# Fitting a nanobody to a Tex-like domain

The target is a Tex-like protein N-terminal domain-containing protein from Strongyloidea, possibly just one domain of it.

Target sequence: MTDERWFLDYTLEDVLNEEVSISPRVASKLVKLFADGNEVAYIARYRGDAHEGMSCDQIRQSFKIFNETK

Starting nanobody: QVQLQESGGGTVQPGGSLKLSCSAAPERFPSLLPMGWFRQAPGQEREFVAGIRLRRGSTYYADSVKGRFTISRDNAMNAVYLQMNSVKAEDTAVYYCAAKGPLGTSSGLELQNYWGQGTQVTVSS

Structure prediction before any mutation:
């Protein structure tokens, strides 16, 4: 990674990876679900295909971060 | 929406020190998003100097400035600083503050880059 990419390529998925300890792939799926307006409870209960085993607390933390960067 | 203002530029002798400041207005810097410094000398491409993630405090430096420059923030996250020590002639440049900001409206899902106007640093005898 070049020096400038440390800043320029930093993404919301990177924030979620660092703060919630989830893979960027899972983070990307969550960001899309949040952007589509899906609620935390719905994602936790019905979208295990996307979150791949996250706790409800992790999903809630991720949603909070999404809204803080919006 | 984030307006960045640099200050502290000026002329300094080789081996000297200078401290640059960057503040956001009208809002505070986001606590989770990085800020950084870039610089551009005449006839050169802009280059990364240093960056910091404001909440975690983690930092990253270009090899050319490691051990000489230190990036830091204030406790209120209203300002980010670049302490320049042991300056060299090759540090002469316009220094730009940069910040990551809220998700952009055009893509909806990508953080935006915000840039200040720049402050001149000149290292001369």

The nanobody sits against a mostly helical surface. Its Pro34, Phe38 and Phe48 cover a hydrophobic patch made of the target's Trp6, Phe7, Leu8 and Tyr10. Arginines in CDR2 pair with the target's Glu18 and Glu19, while CDR3 reaches the target's Thr69. Numbering is sequential along each chain and follows no antibody scheme.

All structures and binding effects here are computed, not measured. Each variant carries substitutions in the nanobody and is compared with the template, the best design so far.

## CDR1 and the aromatic patch

What does Pro34 to Phe do? The proline rests against the target's Trp6, Phe7 and Tyr10.

Prediction: The variant ranks lower, with no reliable binding pose. A phenyl ring may be too bulky for this space.

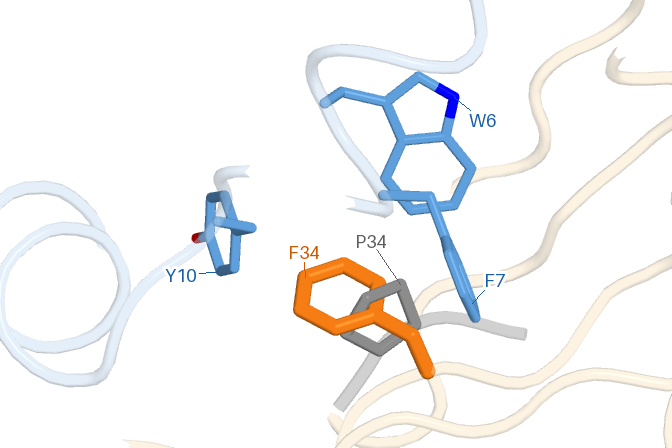
Pro34 to Phe beside the target's Trp6, Phe7 and Tyr10, with the old side chain gray, the new one orange and target residues blue. Only one of the repeated predictions is pictured each time, with dashes for its possible hydrogen bonds; some don't hold up in repeat predictions, and the text doesn't count them.

How does Leu32 to Tyr fare? The leucine touches the target's Val15, Glu19 and Ile65.

Prediction: The ranking is essentially unchanged. Tyrosine keeps those neighbours, reaches the target's Thr69 and hydrogen bonds to its Glu68, but the additions bring no clear benefit.

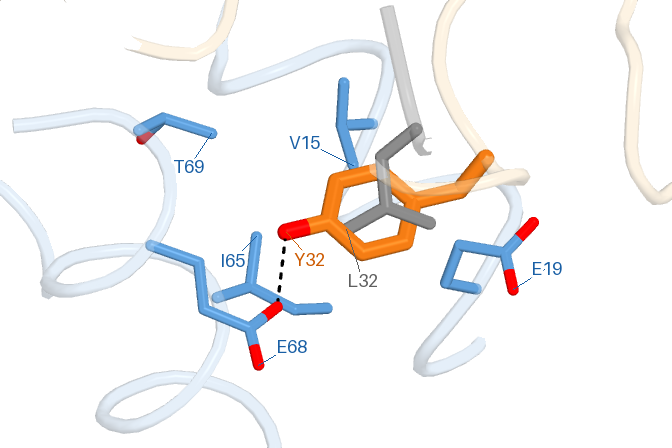
Leu32 to Tyr with the target's Val15, Glu19, Ile65, Glu68 and Thr69.

What about Arg53 to Lys with Leu111 to His? Arg53 lies against the target's Trp6 and Tyr10 and forms a salt bridge with its Glu18. Leu111 contacts the target's Tyr10 and Thr11.

Prediction: The pair is inferior by the score, and its placement is uncertain. Lysine lacks arginine's flat guanidinium group and histidine is more polar than leucine, so either could be responsible.

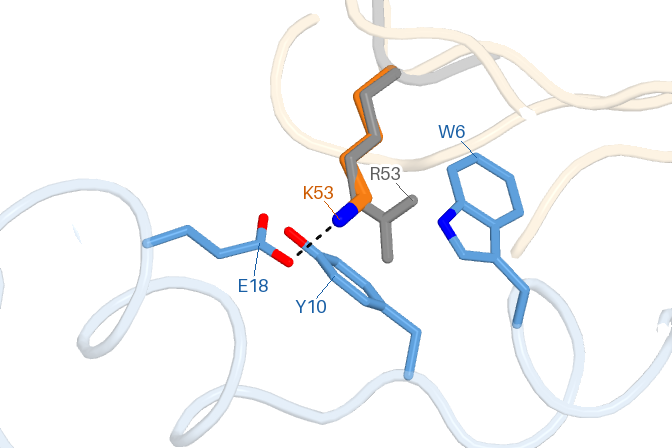
Arg53 to Lys with the target's Trp6, Tyr10 and Glu18.

What happens with Pro34 to Ile, at the position facing the target's Trp6, Phe7 and Tyr10?

Prediction: The modelled interface improves, and this variant becomes the template. Isoleucine touches the same aromatics, perhaps filling the space better than proline without phenylalanine's bulk. Nearby, the binder's Leu32 loses its contacts and its Arg55 gains a salt bridge to the target's Glu68.

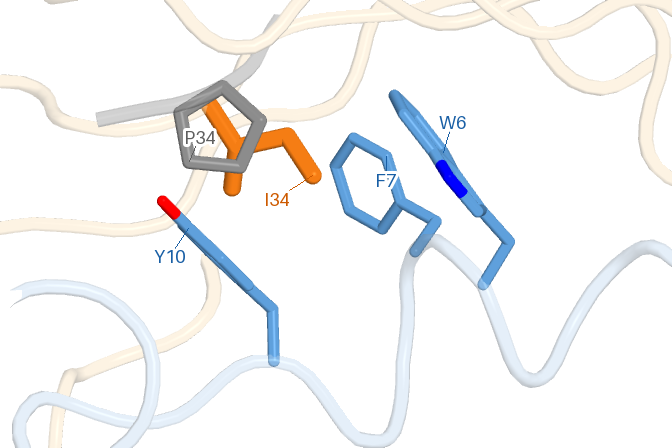
Pro34 to Ile with the target's Trp6, Phe7 and Tyr10.

## CDR3 and the acidic edge

Does it matter if Gly104 to Pro is combined with Thr105 to Ser? Neither original residue has a steady hold on the target.

Prediction: The modelled interaction gets much weaker. Neither replacement makes steady contact, and the binder's Leu103 loses its backbone hydrogen bond to the target's Thr69. A change in loop shape is a plausible cause.

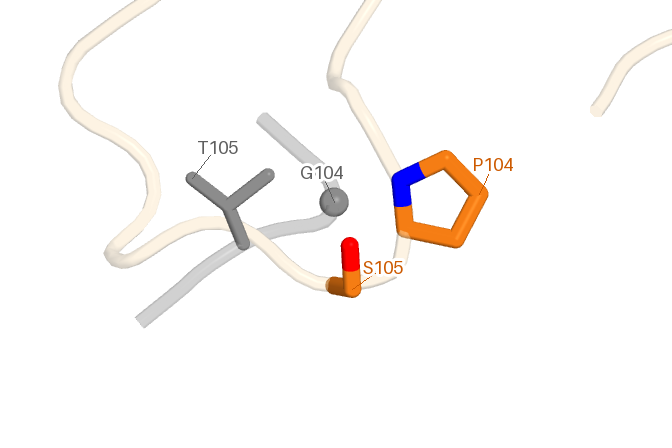
Gly104 to Pro and Thr105 to Ser, with no target residue near enough to draw.

How do Arg53 to Tyr and Arg55 to Leu work together? Alongside its aromatic contacts and Glu18 salt bridge, Arg53 now hydrogen bonds to the target's Trp6 backbone. Arg55 pairs with the target's Glu19 and Glu68.

Prediction: This variant ranks far lower and finds no dependable pose. It removes positive charges facing an acidic surface, though the pair cannot show which loss matters.

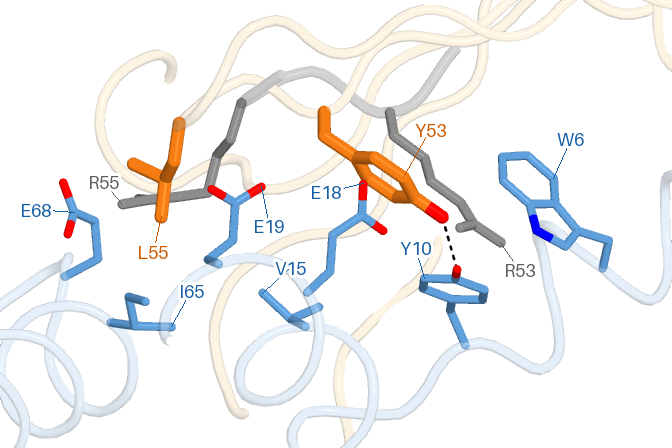
Arg53 to Tyr and Arg55 to Leu with target residues including Trp6, Tyr10, Glu18, Glu19 and Glu68.

What is the effect of Leu33 to Arg? The leucine leans on the target's Thr69.

Prediction: The variant is about level with the template and is not kept. Arg33 lies along the target's Val15 and forms salt bridges with its Glu19 and Glu68. However, the binder's Arg55 lets go of Glu68 and its Leu103 loses the backbone bond to Thr69, so gains and losses may cancel.

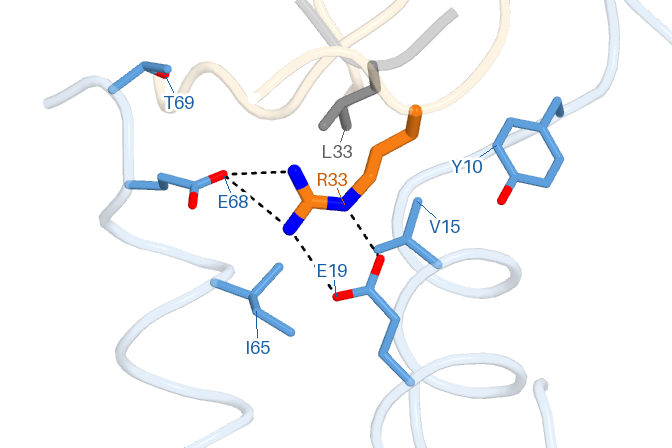
Leu33 to Arg with target residues including Val15, Glu19, Glu68 and Thr69.

What does Gly104 to Pro do alone? The glycine has no lasting target contact.

Prediction: It is predicted to weaken binding greatly. The bond between the binder's Leu103 and the target's Thr69 disappears again, so proline suffices for the damage seen alongside Ser105. Its ring probably forbids a backbone shape that glycine allows.

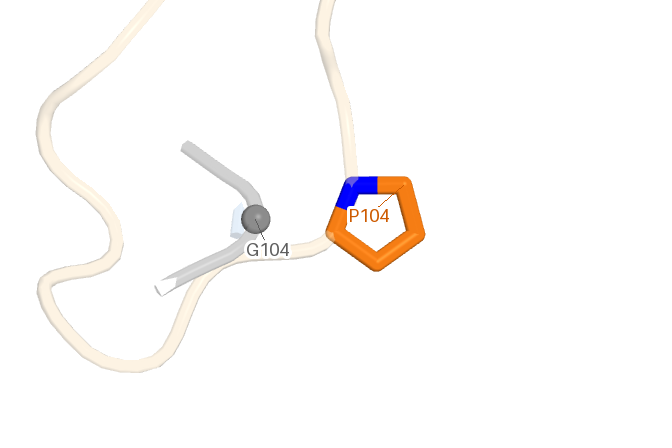
Gly104 to Pro, with no target residue close enough to show.

And Lys100 to Leu with Pro102 to Leu? Lys100 touches the target's Phe7 and Tyr10 and hydrogen bonds to its backbone at Leu8 and Tyr10. Pro102 only grazes the target's Thr69.

Prediction: The modelled interface deteriorates sharply, leaving no trustworthy pose. Leucine cannot reproduce the hydrogen bonds of lysine's side chain, although losing the proline could also unsettle the loop.

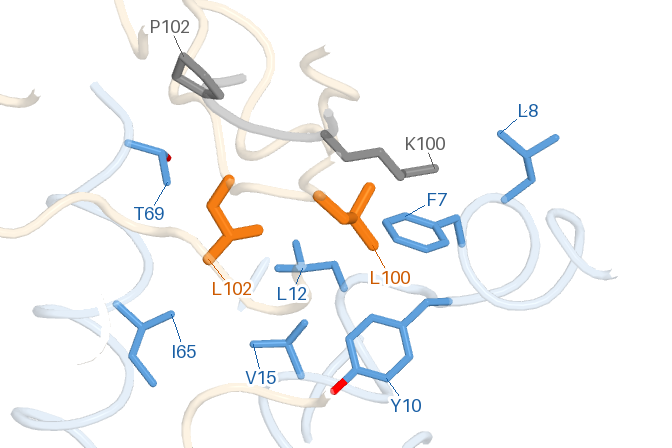
Lys100 to Leu and Pro102 to Leu with target residues including Phe7, Leu8, Tyr10 and Thr69.

What follows from Arg53 to Ser? The arginine engages the target's Trp6, Tyr10 and Glu18.

Prediction: The design ranks lower. Serine makes no steady contact, and the binder's Tyr60 loses its hydrogen bond to the target's Asp3. Arginine's combination of reach, flat surface and charge seems to suit this spot.

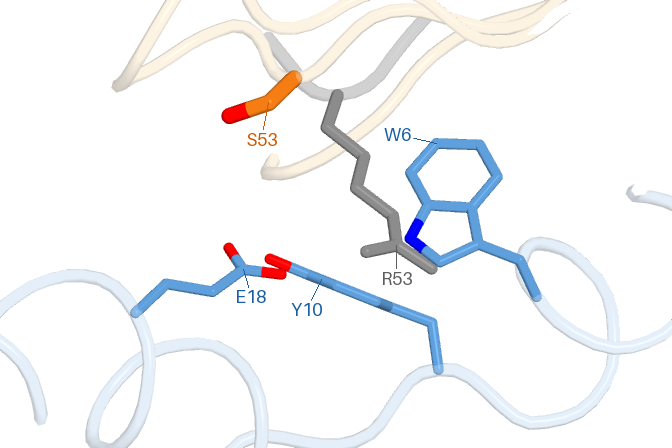
Arg53 to Ser with the target's Trp6, Tyr10 and Glu18.

## Around CDR2 and the base of CDR3

How does the design respond to Ser58 to Tyr with Ala98 to Ile? Ser58 brushes the target's Trp6, and Ala98 sits against its Phe7.

Prediction: The result is far inferior by the score. Ile98 still meets Phe7, but Tyr58 finds no steady partner. The binder's Tyr60 leaves the target's Asp3, and its Arg53 loses the Trp6 backbone bond. Added bulk at either site may displace these neighbours.

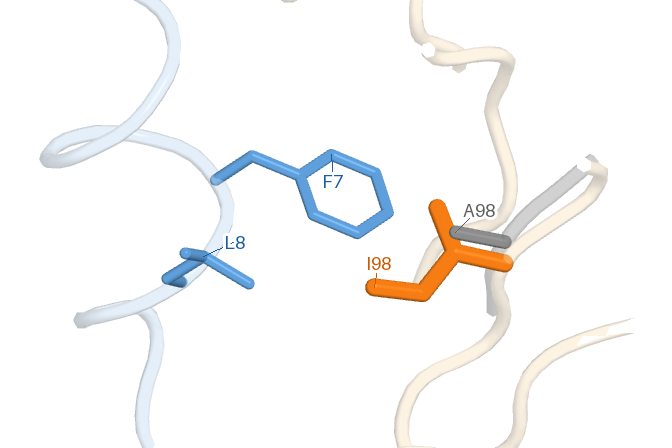
Ala98 to Ile with the target's Phe7 and Leu8.

What about Arg55 to Leu alone? The arginine forms salt bridges with the target's Glu19 and Glu68.

Prediction: The ranking barely moves, and the template stays. Leucine still touches Glu19, and the binder's Arg56 picks up a salt bridge to it, possibly compensating. This points to Tyr53 as the likelier problem in the earlier pairing with Leu55.

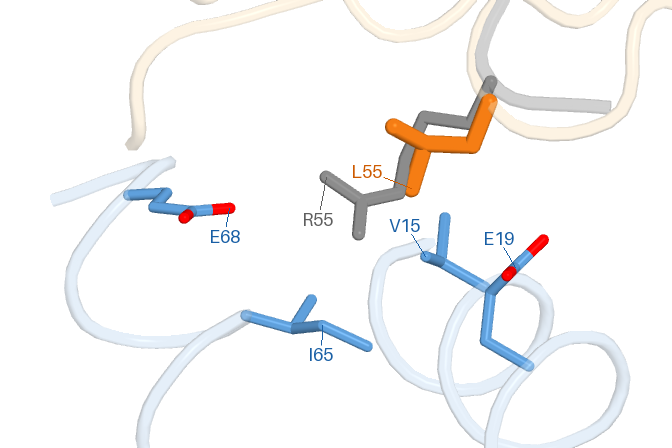
Arg55 to Leu with the target's Val15, Glu19, Ile65 and Glu68.

What does Gly51 to Met change? The glycine makes only glancing contact with the target's Trp6.

Prediction: The modelled interaction gets far weaker, and no convincing pose emerges. Glycine's lack of a side chain may be what leaves room for the tryptophan.

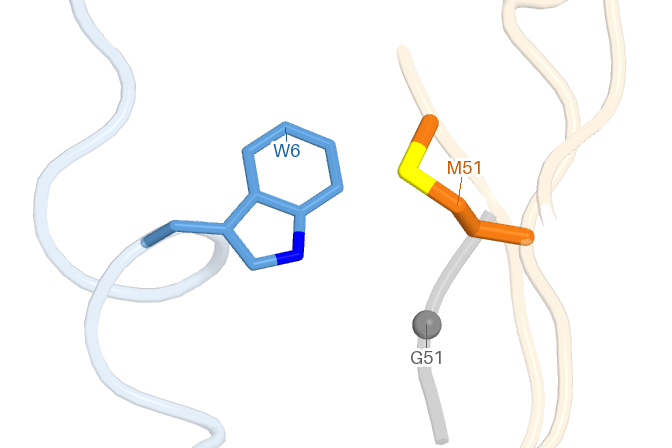
Gly51 to Met with the target's Trp6.

How does Arg55 to Lys fare with Leu103 to Ser? Arg55 pairs with the target's Glu19 and Glu68, and Leu103 bonds to its Thr69, backbone to backbone.

Prediction: The variant ranks much lower. Neither new residue holds on to the target, and the binder's Arg53 slips off the target's Trp6 and Tyr10. Since position 55 tolerates leucine, Ser103 is a suspect, but neither substitution is tested alone.

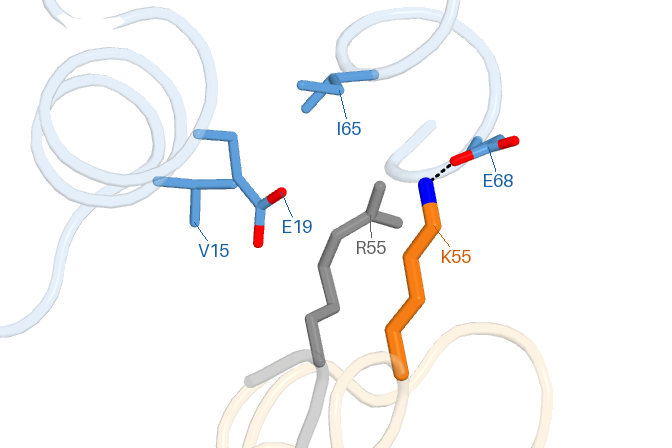
Arg55 to Lys with the target's Val15, Glu19, Ile65 and Glu68.

What comes of Tyr60 to Glu with Ala99 to Phe? Tyr60 lies against the target's Asp3 and Trp6, hydrogen bonding to the aspartate. Ala99 scarcely reaches the target's Phe7.

Prediction: Together they are predicted to weaken binding substantially. Glu60 touches the target's Thr2 and Trp6 but loses Asp3, while Phe99 adds no real contact. Like charges may keep Glu60 and Asp3 apart, though the phenylalanine's bulk could also contribute.

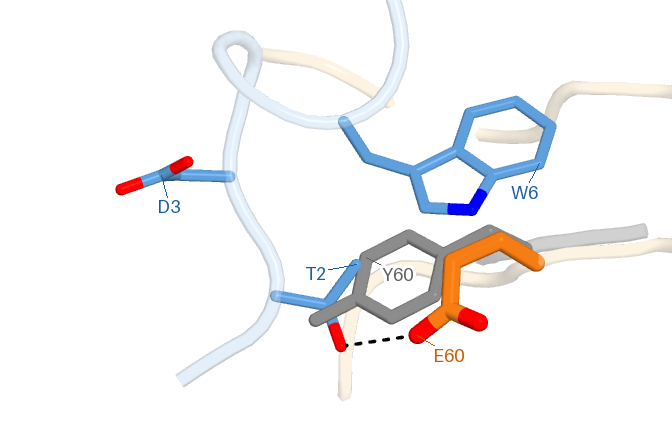
Tyr60 to Glu with the target's Thr2, Asp3 and Trp6.

And Arg55 to Ser with Arg56 to Lys? Arg55 reaches the target's Glu19 and Glu68, while Arg56 hydrogen bonds to its Glu18 backbone.

Prediction: The modelled interface deteriorates markedly. Ser55 hydrogen bonds to Glu19 and Lys56 keeps the backbone bond, but the binder's Arg53 and Tyr60 lose their bonds to the target's Trp6 and Asp3. With both arginines replaced, CDR2 may sit differently.

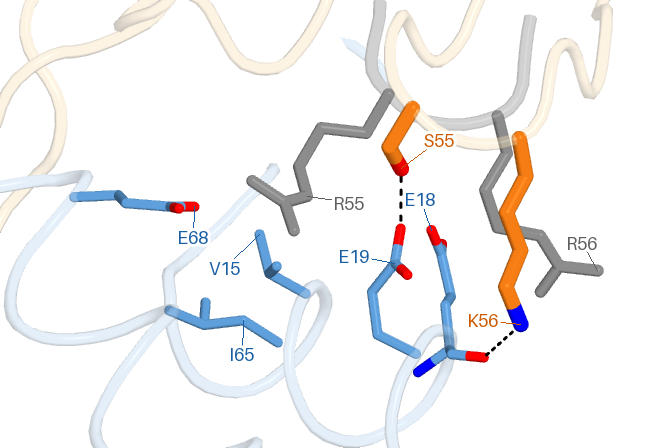
Arg55 to Ser and Arg56 to Lys with target residues including Glu18, Glu19 and Glu68.

## The loops facing the target's C-terminus

What do Leu33 to Arg and Thr105 to Ser do together? Leu33 touches the target's Thr69, and Thr105 has no steady contact.

Prediction: The modelled interaction gets stronger, making this the new template. Arg33 again pairs with the target's Glu19 and Glu68, and Leu103 again loses its bond to Thr69. This time, Ser105 settles against Thr69 and forms a backbone hydrogen bond with it. Since Arg33 alone makes little difference, the smaller serine seems to help here, perhaps by letting CDR3 approach closely. Whether it would help on its own is untested.

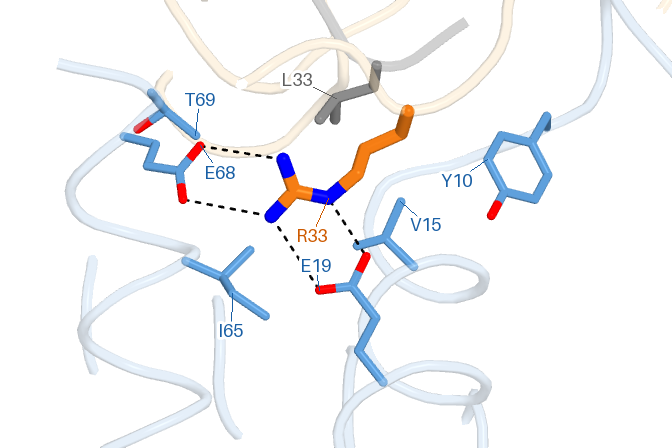
Leu33 to Arg with target residues including Val15, Glu19, Glu68 and Thr69.

How does this template take Arg55 to Ala with Gly104 to Pro? Arg55 forms a salt bridge with the target's Glu19, and Gly104 now has a backbone hydrogen bond to its Thr69.

Prediction: The variant is inferior by the score. Ala55 touches Glu19 without the charge pairing, Pro104 only skims the target's Thr69 and Lys70, and Ser105 comes away from Thr69. Either substitution could contribute.

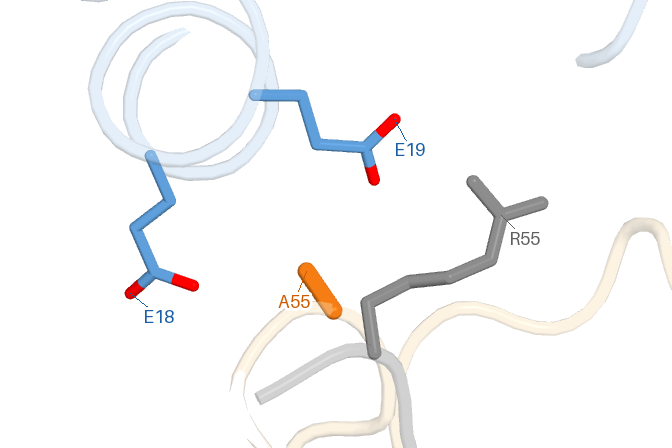
Arg55 to Ala with the target's Glu18 and Glu19.

What if Gly104 to Pro is the only substitution, at the glycine bonded to the target's Thr69?

Prediction: It ranks lower. Proline touches Thr69 but loses the hydrogen bond, and Ser105 no longer rests against that residue. Proline has no backbone NH to donate and restricts the loop, which likely explains its cost on both templates.

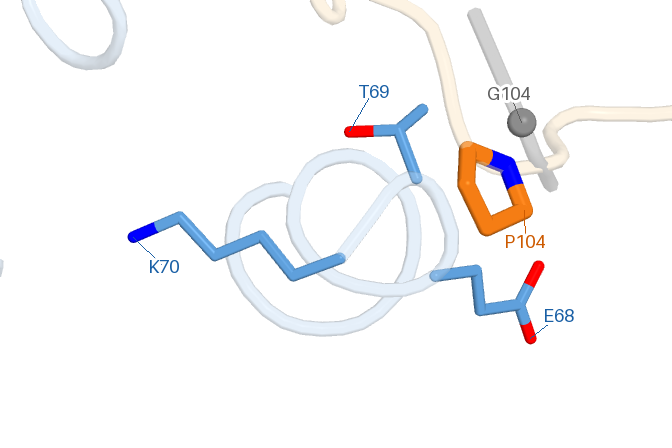
Gly104 to Pro with the target's Glu68, Thr69 and Lys70.

## What this target wants

The best design carries Leu33 to Arg, Pro34 to Ile and Thr105 to Ser. It ranks far higher than the start, with moderate confidence in its predicted interface.

Final sequence: QVQLQESGGGTVQPGGSLKLSCSAAPERFPSLRIMGWFRQAPGQEREFVAGIRLRRGSTYYADSVKGRFTISRDNAMNAVYLQMNSVKAEDTAVYYCAAKGPLGSSSGLELQNYWGQGTQVTVSS

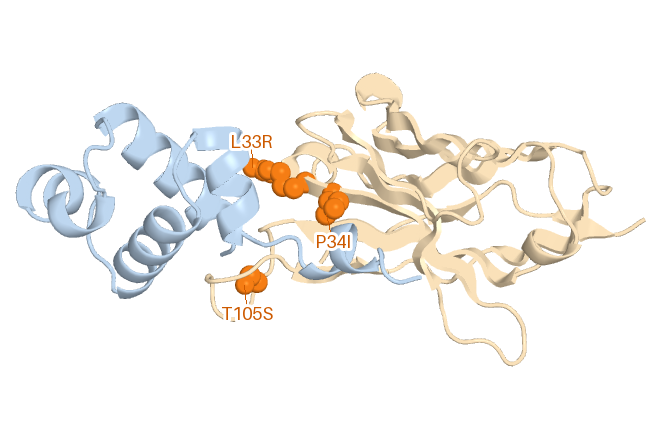
The final complex, with the target pale blue, the binder pale orange and the side chains that differ from the start as orange spheres.

Over the target's Trp6, Phe7, Leu8 and Tyr10, the predictions favor close hydrophobic cover, with a medium-sized aliphatic residue at binder position 34 supported by Phe38 and Phe48. They also favor arginine at 53, spanning the aromatic patch and the target's Glu18. The binder's Lys100 and Tyr60 supply hydrogen bonds to the target's backbone and Asp3 respectively and look worth keeping, though each is changed only in a pair.

Near the target's Glu19, Glu68 and Thr69, the predictions favor Arg33 together with Ser105, and a flexible Gly104 that lets the CDR3 backbone bond to the target. Extra salt bridges alone guarantee nothing, and binder positions 32 and 55 show some tolerance.

The clearest predicted liabilities in the binder are phenylalanine at 34, methionine at 51, serine at 53 and proline at 104.